Student: What is the target?

Tutor: Bacterial holo-[acyl-carrier-protein] synthase, which activates acyl carrier protein for fatty acid synthesis. The site is a mostly helical patch.

Student: The target sequence is MGESSNIRVGIDLVRISAIAESLASFGDRFLHRVFTEAEVTYCMSAPMLVSSRLAVRFAAKEATRKALRLDGVGWRDIEVVRQPDGACDIELHGATMAKCGAGRLALSMSHEGDHATAVVIADRNRQ
The starting nanobody, numbered sequentially like the target, is DVQLVESGGGLVQPGGSLRLSCAASESSISDLILAWYRQGPGEQRELVAVIQSNGGSYYADSVKGRFTISRDNAKNMVYLLMSNLRPEDTAVYYCNRFSFVPWGQGTQVTVSS

Backbone model:
């Protein structure tokens, strides 16, 4: 395994304070423009963690766009979903799902201090 | 650009109730996420409650079931109804846009017997 793989990687780094600034300036307009209802509900459920939770998800959406080389994709079409065990995965919706097929995406997210990051690996040659 | 001014603090006995008000001016709060914070003597500021533009609300564990945040967009007001107050609720309370910006003067709440 590993021969003939079409592996792509996307990474993004986001300042958590930049997310906080967007929340202060635009409020719910920012939230609804970028995040799904499920993402907002989870992130807001722990008020002390809202900015960091949103920042890693924003980074994950950007990393996904880079890994898949997408243009003009709506932010809400790339959703970070949380599994029962706490692990997070990427779910694609709408036209993005149709364009990218059922290829495998792997996600890792982390934050430290004022920085949040996400890495997405796309394996386009699944058999 | 929005200006927020807290009021309604005071001295109250344990088990009592108090309603804090946050008056907004210069701009509408209709799209904003608003929050109440508090800072007790020698303590770090902590988030108490958050309210979204549509009324959805979230609370710190220490105040769940006792405090209610609400908003009246037509009056450009945010409120914090505090019930069953305890001495540990003694703090300066601040109203602000959620997650950002310097604080106003706040309003003092003192709970003592």
């Amino acid at each position: 395994m590993g021969e003939s793989s079409n592996i792509r990687v996307g990474i993004d780094l986001v300042r958590i304070s930049a997310i906080a600034e967007s929340l202060a300036s635009f409020g719910d307009r920012f939230l609804h423009r970028v995040f799904t209802e499920a993402e907002v509900t989870y992130c807001m459920s722990a008020p002390m963690l809202v900015s960091s939770r949103l920042a890693v998800r924003f980074a994950a959406k950007e990393a996904t766009r880079k890994a898949l080389r997408l243009d003009g994709v709506g932010w809400r079409d790339i959703e970070v979903v949380r599994q029962p065990d706490g692990a997070c995965d990427i779910e694609l919706h709408g036209a993005t799902m149709a364009k990218c097929g059922a290829g495998r995406l792997a996600l890792s997210m982390s934050h430290e201090g004022d920085h949040a990051t996400a890495v997405v690996i796309a394996d386009r040659n699944r058999q | 650009d929005v200006q927020l001014v807290e009021s309604g603090g005071g001295l109250v006995q344990p088990g009592g109730s108090l309603r804090l008000s946050c008056a907004a001016s210069e701009s509408s709060i209709s799209d904003l996420i608003l929050a109440w914070y508090r800072q007790g003597p020698g303590e770090q500021r902590e988030l108490v409650a958050v309210i979204q533009s549509n009324g959805g609300s979230y609370y710190a564990d220490s105040v769940k079931g006792r405090f209610t945040i609400s908003r009246d967009n037509a009056k450009n007001m945010v409120y914090l109804l505090m019930s069953n107050l305890r001495p540990e609720d003694t703090a300066v309370y601040y109203c602000n846009r959620f997650s950002f910006v310097p604080w106003g003067q706040g309003t003092q709440v003192t709970v003592s017997s």
How are mutants judged?

Tutor: Each is compared with the template, the best design so far. All structures and outcomes are computer predictions, unconfirmed by experiment. Mutated positions are always the binder's, and the residues they touch are the target's.

Student: Take D to G at position 31, Y to S at 58 and S to F at 99. D31 salt-bridges to R29, Y58 touches M44 and S45, and S99 meets A20.

Tutor: Computed binding goes up, making this the template. F99 reaches A20, L23 and S51, while S58 hydrogen-bonds to M44's backbone and touches S45 and P47. G31 keeps a backbone bond to D28. The salt bridge and binder Q52's hydrogen bond to D28 disappear. Added nonpolar contact may compensate, though no mutation is isolated.

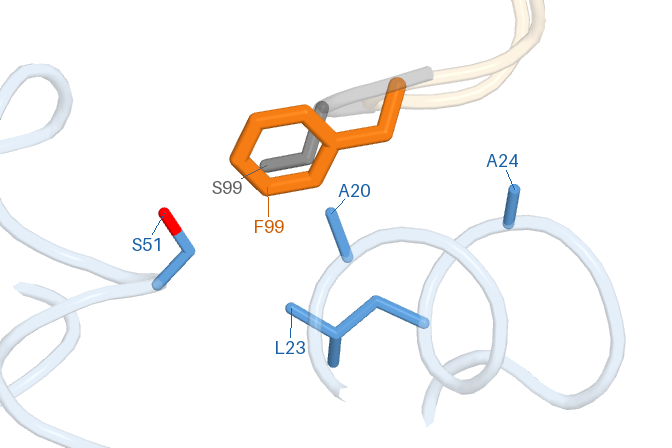
S to F at position 99 beside target A20, L23, A24 and S51, with the old side chain gray, the new orange and the target blue. Here and below, any dashes link polar atoms that lie close in one sampled model; a bond that most other predictions lack is treated as absent in the text.

Student: What about S to D at 58, R to K at 97 and F to Y at 98? S58 bonds to M44, R97 grazes A24, and F98 touches target V50.

Tutor: The modelled interaction gets much weaker, with no reliable placement. Added polarity near greasy residues could be responsible.

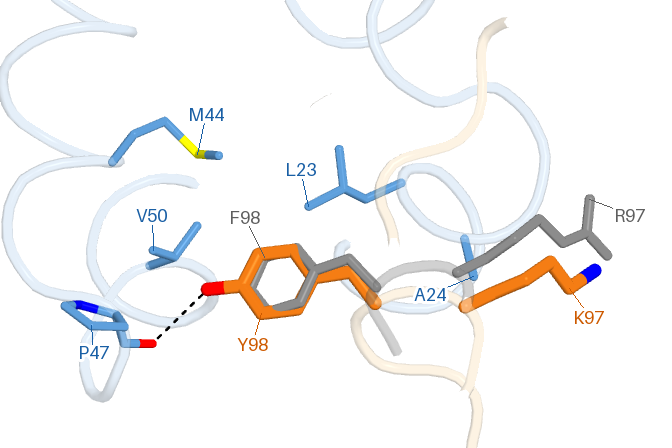
F to Y at 98 and R to K at 97, near target L23, A24 and V50.

Student: And Q to K at 52, Y to I at 59 and F to Y at 99? Q52 touches M44, Y59 brushes P47, and F99 meets A20, L23 and S51.

Tutor: Computed binding drops sharply, and the pose becomes uncertain. Nonpolar surroundings may suit neither lysine's charge nor tyrosine's hydroxyl.

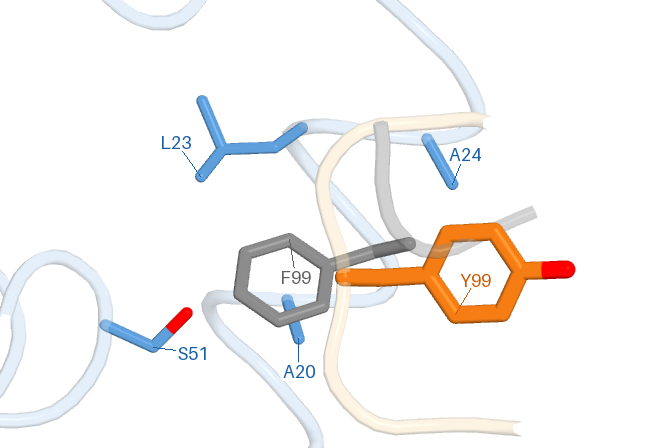
F to Y at 99, near target A20, L23 and S51.

Student: N to R at 54, where asparagine just grazes D28?

Tutor: The modelled interaction weakens greatly, leaving no dependable pose. Arginine could pair with aspartate in principle, but may be too bulky here.

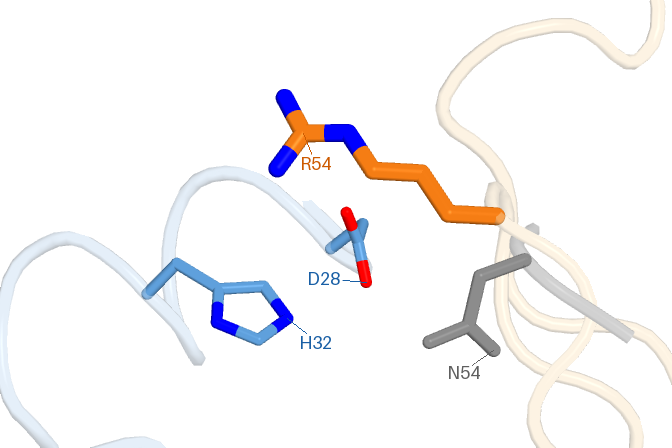
N to R at 54, near target D28 and H32.

Student: Consider V to K at 50, S to K at 58 and F to I at 98. Binder V50 skims M44 and P47, S58 bonds to M44, and F98 touches target V50.

Tutor: Computed binding falls steeply, without a settled pose. Two charges beside M44 and P47 are plausible culprits.

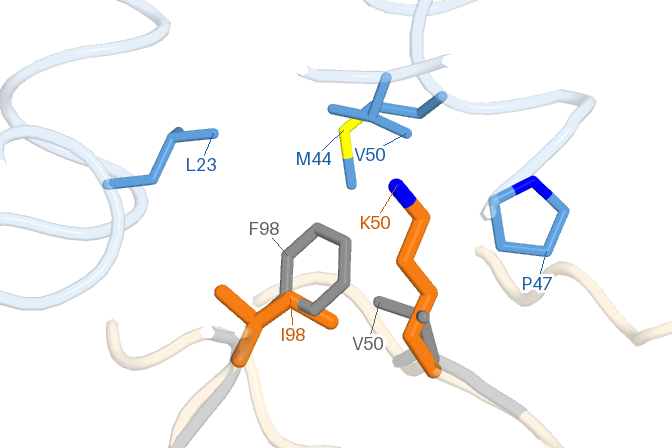
F to I at 98 and V to K at 50, overlaid on the template's pose near target L23, M44, P47 and V50.

Student: G to V at 31, Q to I at 52 and S to L at 58? G31 bonds to D28's backbone, and the others contact M44.

Tutor: The modelled interaction is far weaker, with placement unresolved. These branched side chains might crowd the interface.

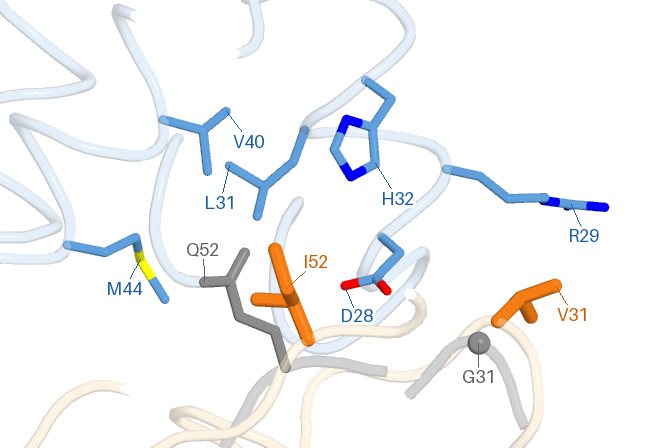
G to V at 31 and Q to I at 52, near target D28, L31 and M44.

Student: What of R to S at 97, which only brushes A24?

Tutor: Computed binding goes down a long way, and no clear pose emerges. So light a contact hardly explains that.

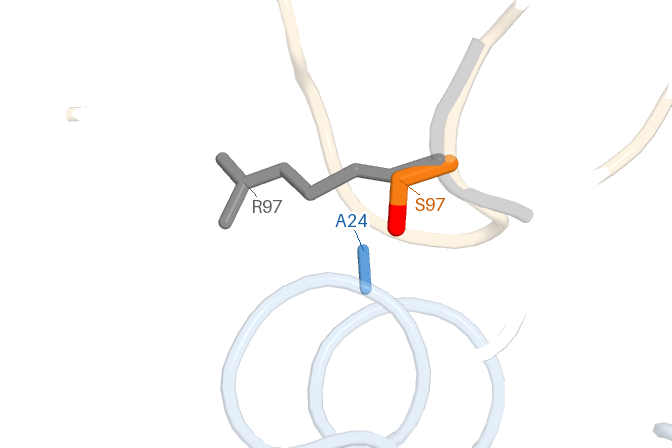
R to S at 97, overlaid on the template's pose beside target A24.

Student: And R to D at 97, from that same light contact?

Tutor: Again the modelled interaction gets much weaker and the pose is doubtful. Arginine may support the binder's CDR3 loop in a way these shorter residues cannot.

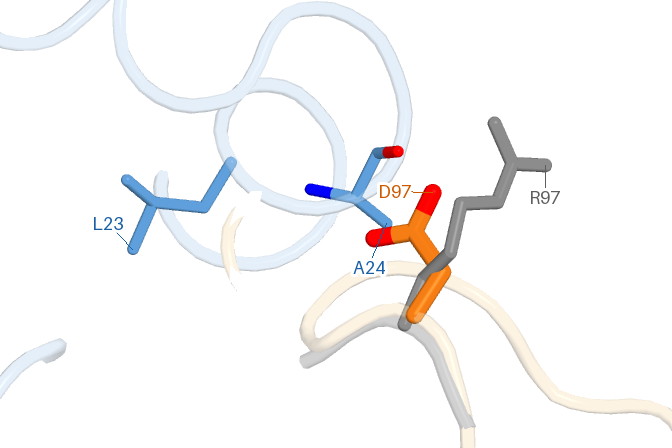
R to D at 97, overlaid on the template's pose near target L23 and A24.

Student: S to G at 58? Serine bonds to M44 and touches S45 and P47.

Tutor: Computed binding goes down, with no trustworthy pose. Glycine probably leaves nothing to engage that surface.

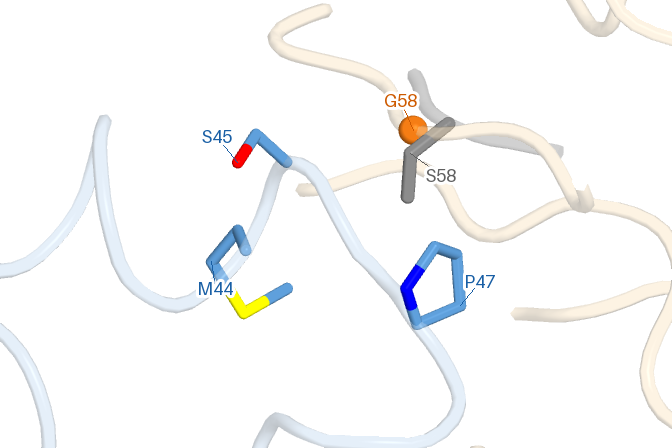
S to G at 58, near target M44, S45 and P47.

Student: F to I at 98 alone, where the ring touches target V50?

Tutor: The modelled interaction gets stronger, and this becomes the template. I98 meets L23, while binder F99 picks up target V50. The smaller residue apparently lets its neighbor settle in.

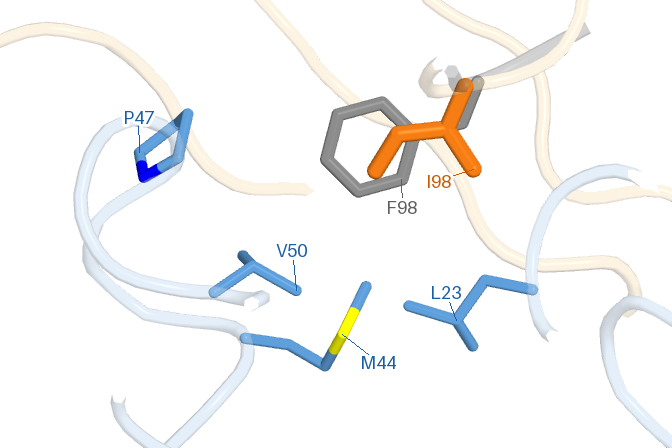
F to I at 98, near target L23 and V50.

Student: Q to L at 52, S to G at 53 and S to Y at 58? Q52 touches M44, S53 bonds twice to D28, and S58 bonds to M44.

Tutor: Computed binding rises, so all three carry forward. L52 spans L31 and M44, and Y58 rests against M44. G53 keeps the backbone bond to D28 and binder N54 adds another, though binder I33 and V50 lose contact with M44 and P47 respectively. Leucine plausibly suits its greasy partners, but the credit cannot be divided.

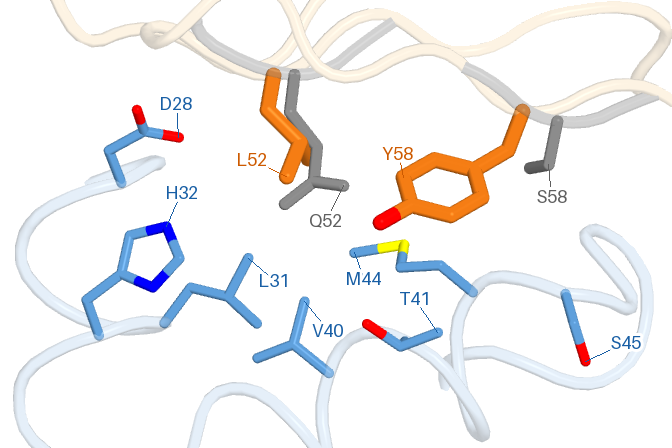
Q to L at 52 and S to Y at 58, near target L31, T41 and M44.

Student: F to S at 99? The ring contacts target A20, L23, V50 and S51.

Tutor: The modelled interaction becomes much weaker. Serine keeps A20 and hydrogen-bonds to S51, which apparently cannot replace covering target L23 and V50.

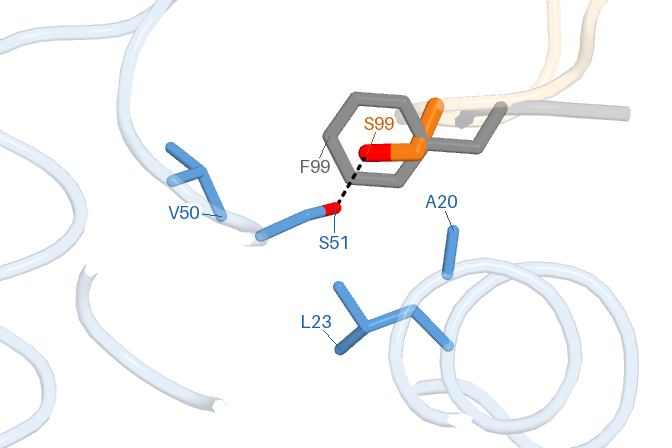
F to S at 99, near target A20, L23, V50 and S51.

Student: I to G at 33, I to Q at 98 and F to Y at 100? I33 touches G27 and L31, I98 meets L23, and F100 meets A24.

Tutor: Computed binding plunges, and placement is unreliable. Stripping nonpolar contact from two target leucines is a likely cause.

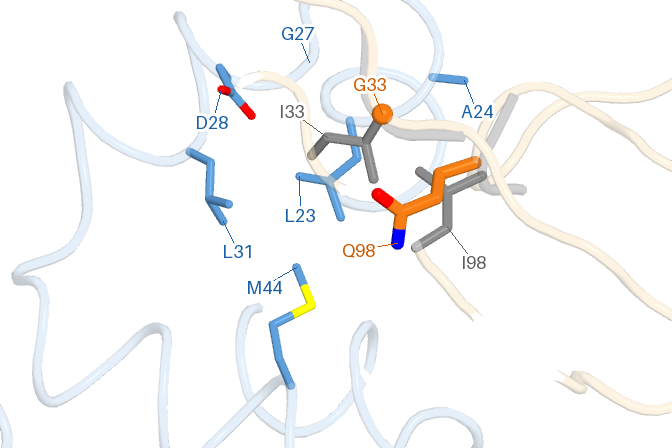
I to G at 33 and I to Q at 98, overlaid on the template's pose near target L23, G27 and L31.

Student: V to I at 50, where valine skims P47?

Tutor: Up goes computed binding, giving a new template. I50 contacts both M44 and P47, so the extra carbon probably fills a gap.

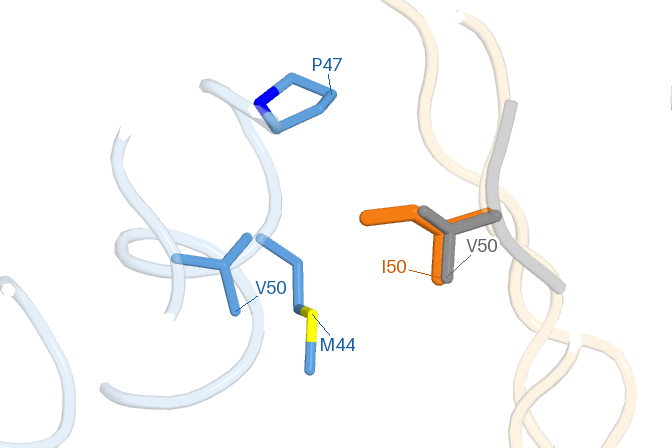
V to I at 50, near target M44 and P47.

Student: L to M at 34, S to A at 57 and F to Y at 100? Only F100 has a steady contact, with A24.

Tutor: The modelled interaction is essentially unchanged, and the template stays. Y100 merely grazes A24, and the other two still make no lasting contact.

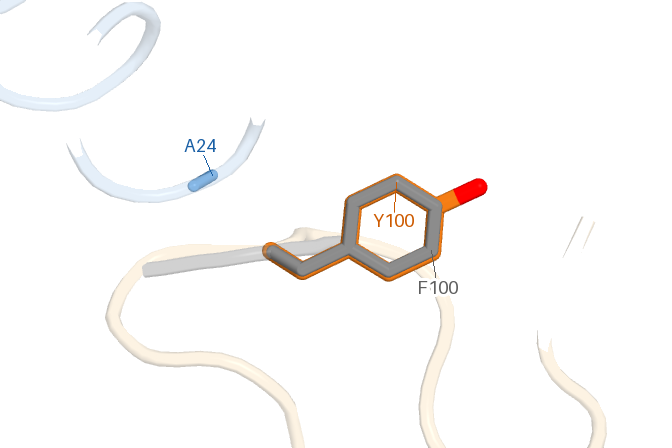
F to Y at 100, beside target A24.

Student: And L to M at 34 alone, with no steady contact to lose?

Tutor: Computed binding falls greatly, and the pose is unsettled. Contacts explain neither this nor why the previous mutant tolerates it.

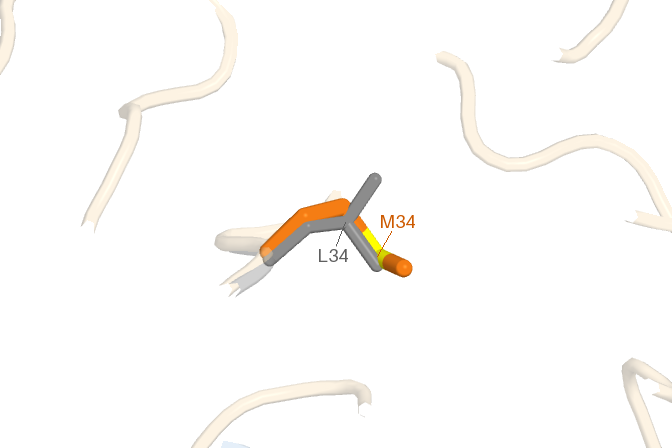
L to M at 34, overlaid on the template's pose, with no target residue close enough to draw.

Student: G to D at 31, I to V at 50 and L to F at 52? G31 bonds to D28, I50 touches M44 and P47, and L52 touches L31 and M44.

Tutor: The modelled interaction gets far weaker, in a different pose. D31 only brushes D28 and H32, binder V50 keeps just M44, and F52 meets H32, E37 and V40. The ring may not fit leucine's space.

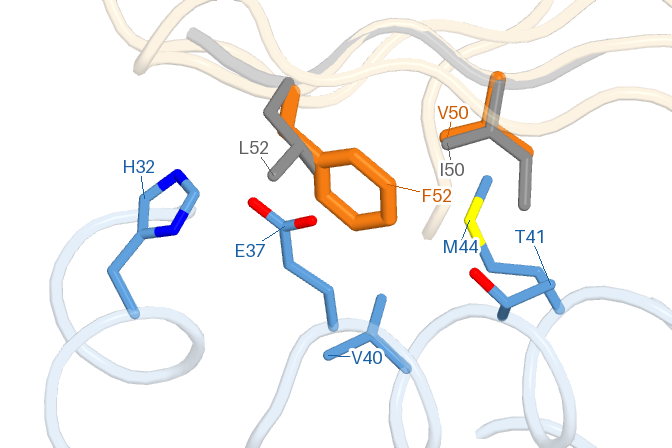
L to F at 52 and I to V at 50, with the old binder overlaid on the new pose near target H32, E37, V40 and M44.

Student: L to M at 34, N to R at 54 and F to Y at 100? L34 has no steady partner, N54's backbone bonds to D28, and F100 touches A24.

Tutor: Computed binding goes down sharply. R54 only grazes D28, M34 and Y100 lack steady contacts, and binder L52 loses M44. Arginine may disturb CDR2, although the mutation at 34 is also harmful alone.

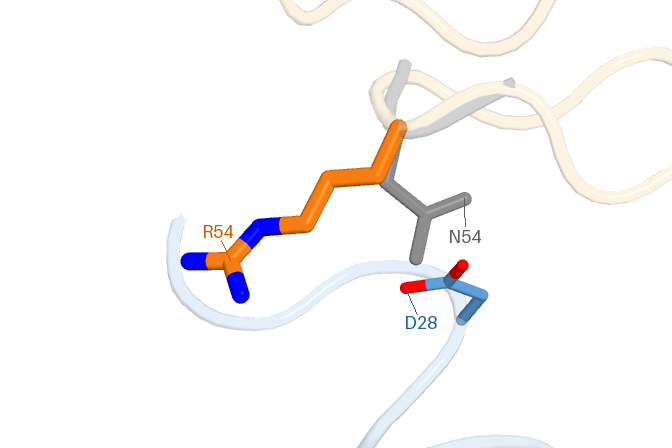
N to R at 54, with the old binder overlaid on the new pose beside target D28.

Student: Which design is best overall?

Tutor: The template completed by V to I at 50, which also carries G31, L52, G53, I98 and F99. Its modelled interaction is far stronger than the starting design's, and the interface is confidently predicted.

Its sequence is DVQLVESGGGLVQPGGSLRLSCAASESSISGLILAWYRQGPGEQRELVAIILGNGGSYYADSVKGRFTISRDNAKNMVYLLMSNLRPEDTAVYYCNRIFFVPWGQGTQVTVSS

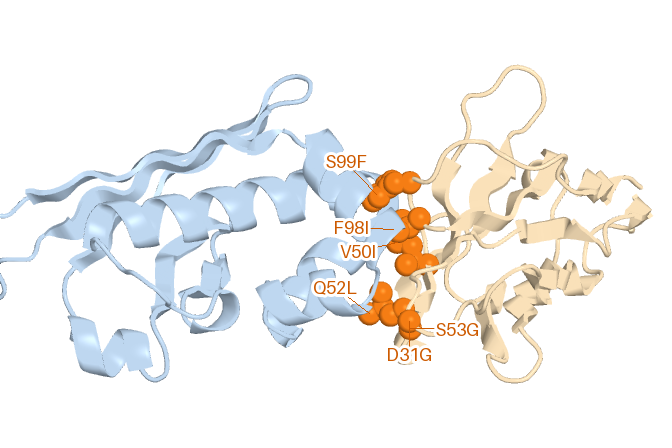
The final complex, with the target pale blue, the binder pale orange and side chains differing from the start as orange spheres.

Student: So what does this target want?

Tutor: The predictions favor nonpolar cover for two patches. Binder I98, F99 and F100 cover target A20, L23, A24 and V50, with isoleucine preferred at 98 and a large ring at 99. Binder I33, I50, L52 and Y58 cover target L31, M44 and P47, with mid-sized aliphatic chains at the first three and framework L47 assisting.

They also favor hydrogen bonds to target D28 from the backbone of binder G31, G53 and N54, and keeping binder R97, which ends up bonded to target A24's backbone.

They disfavor serine at 99, arginine at 54, serine or aspartate at 97, glycine at 58 and, less consistently, methionine at 34. Charges facing the nonpolar patches also look unfavorable, though that evidence comes only from combined mutations.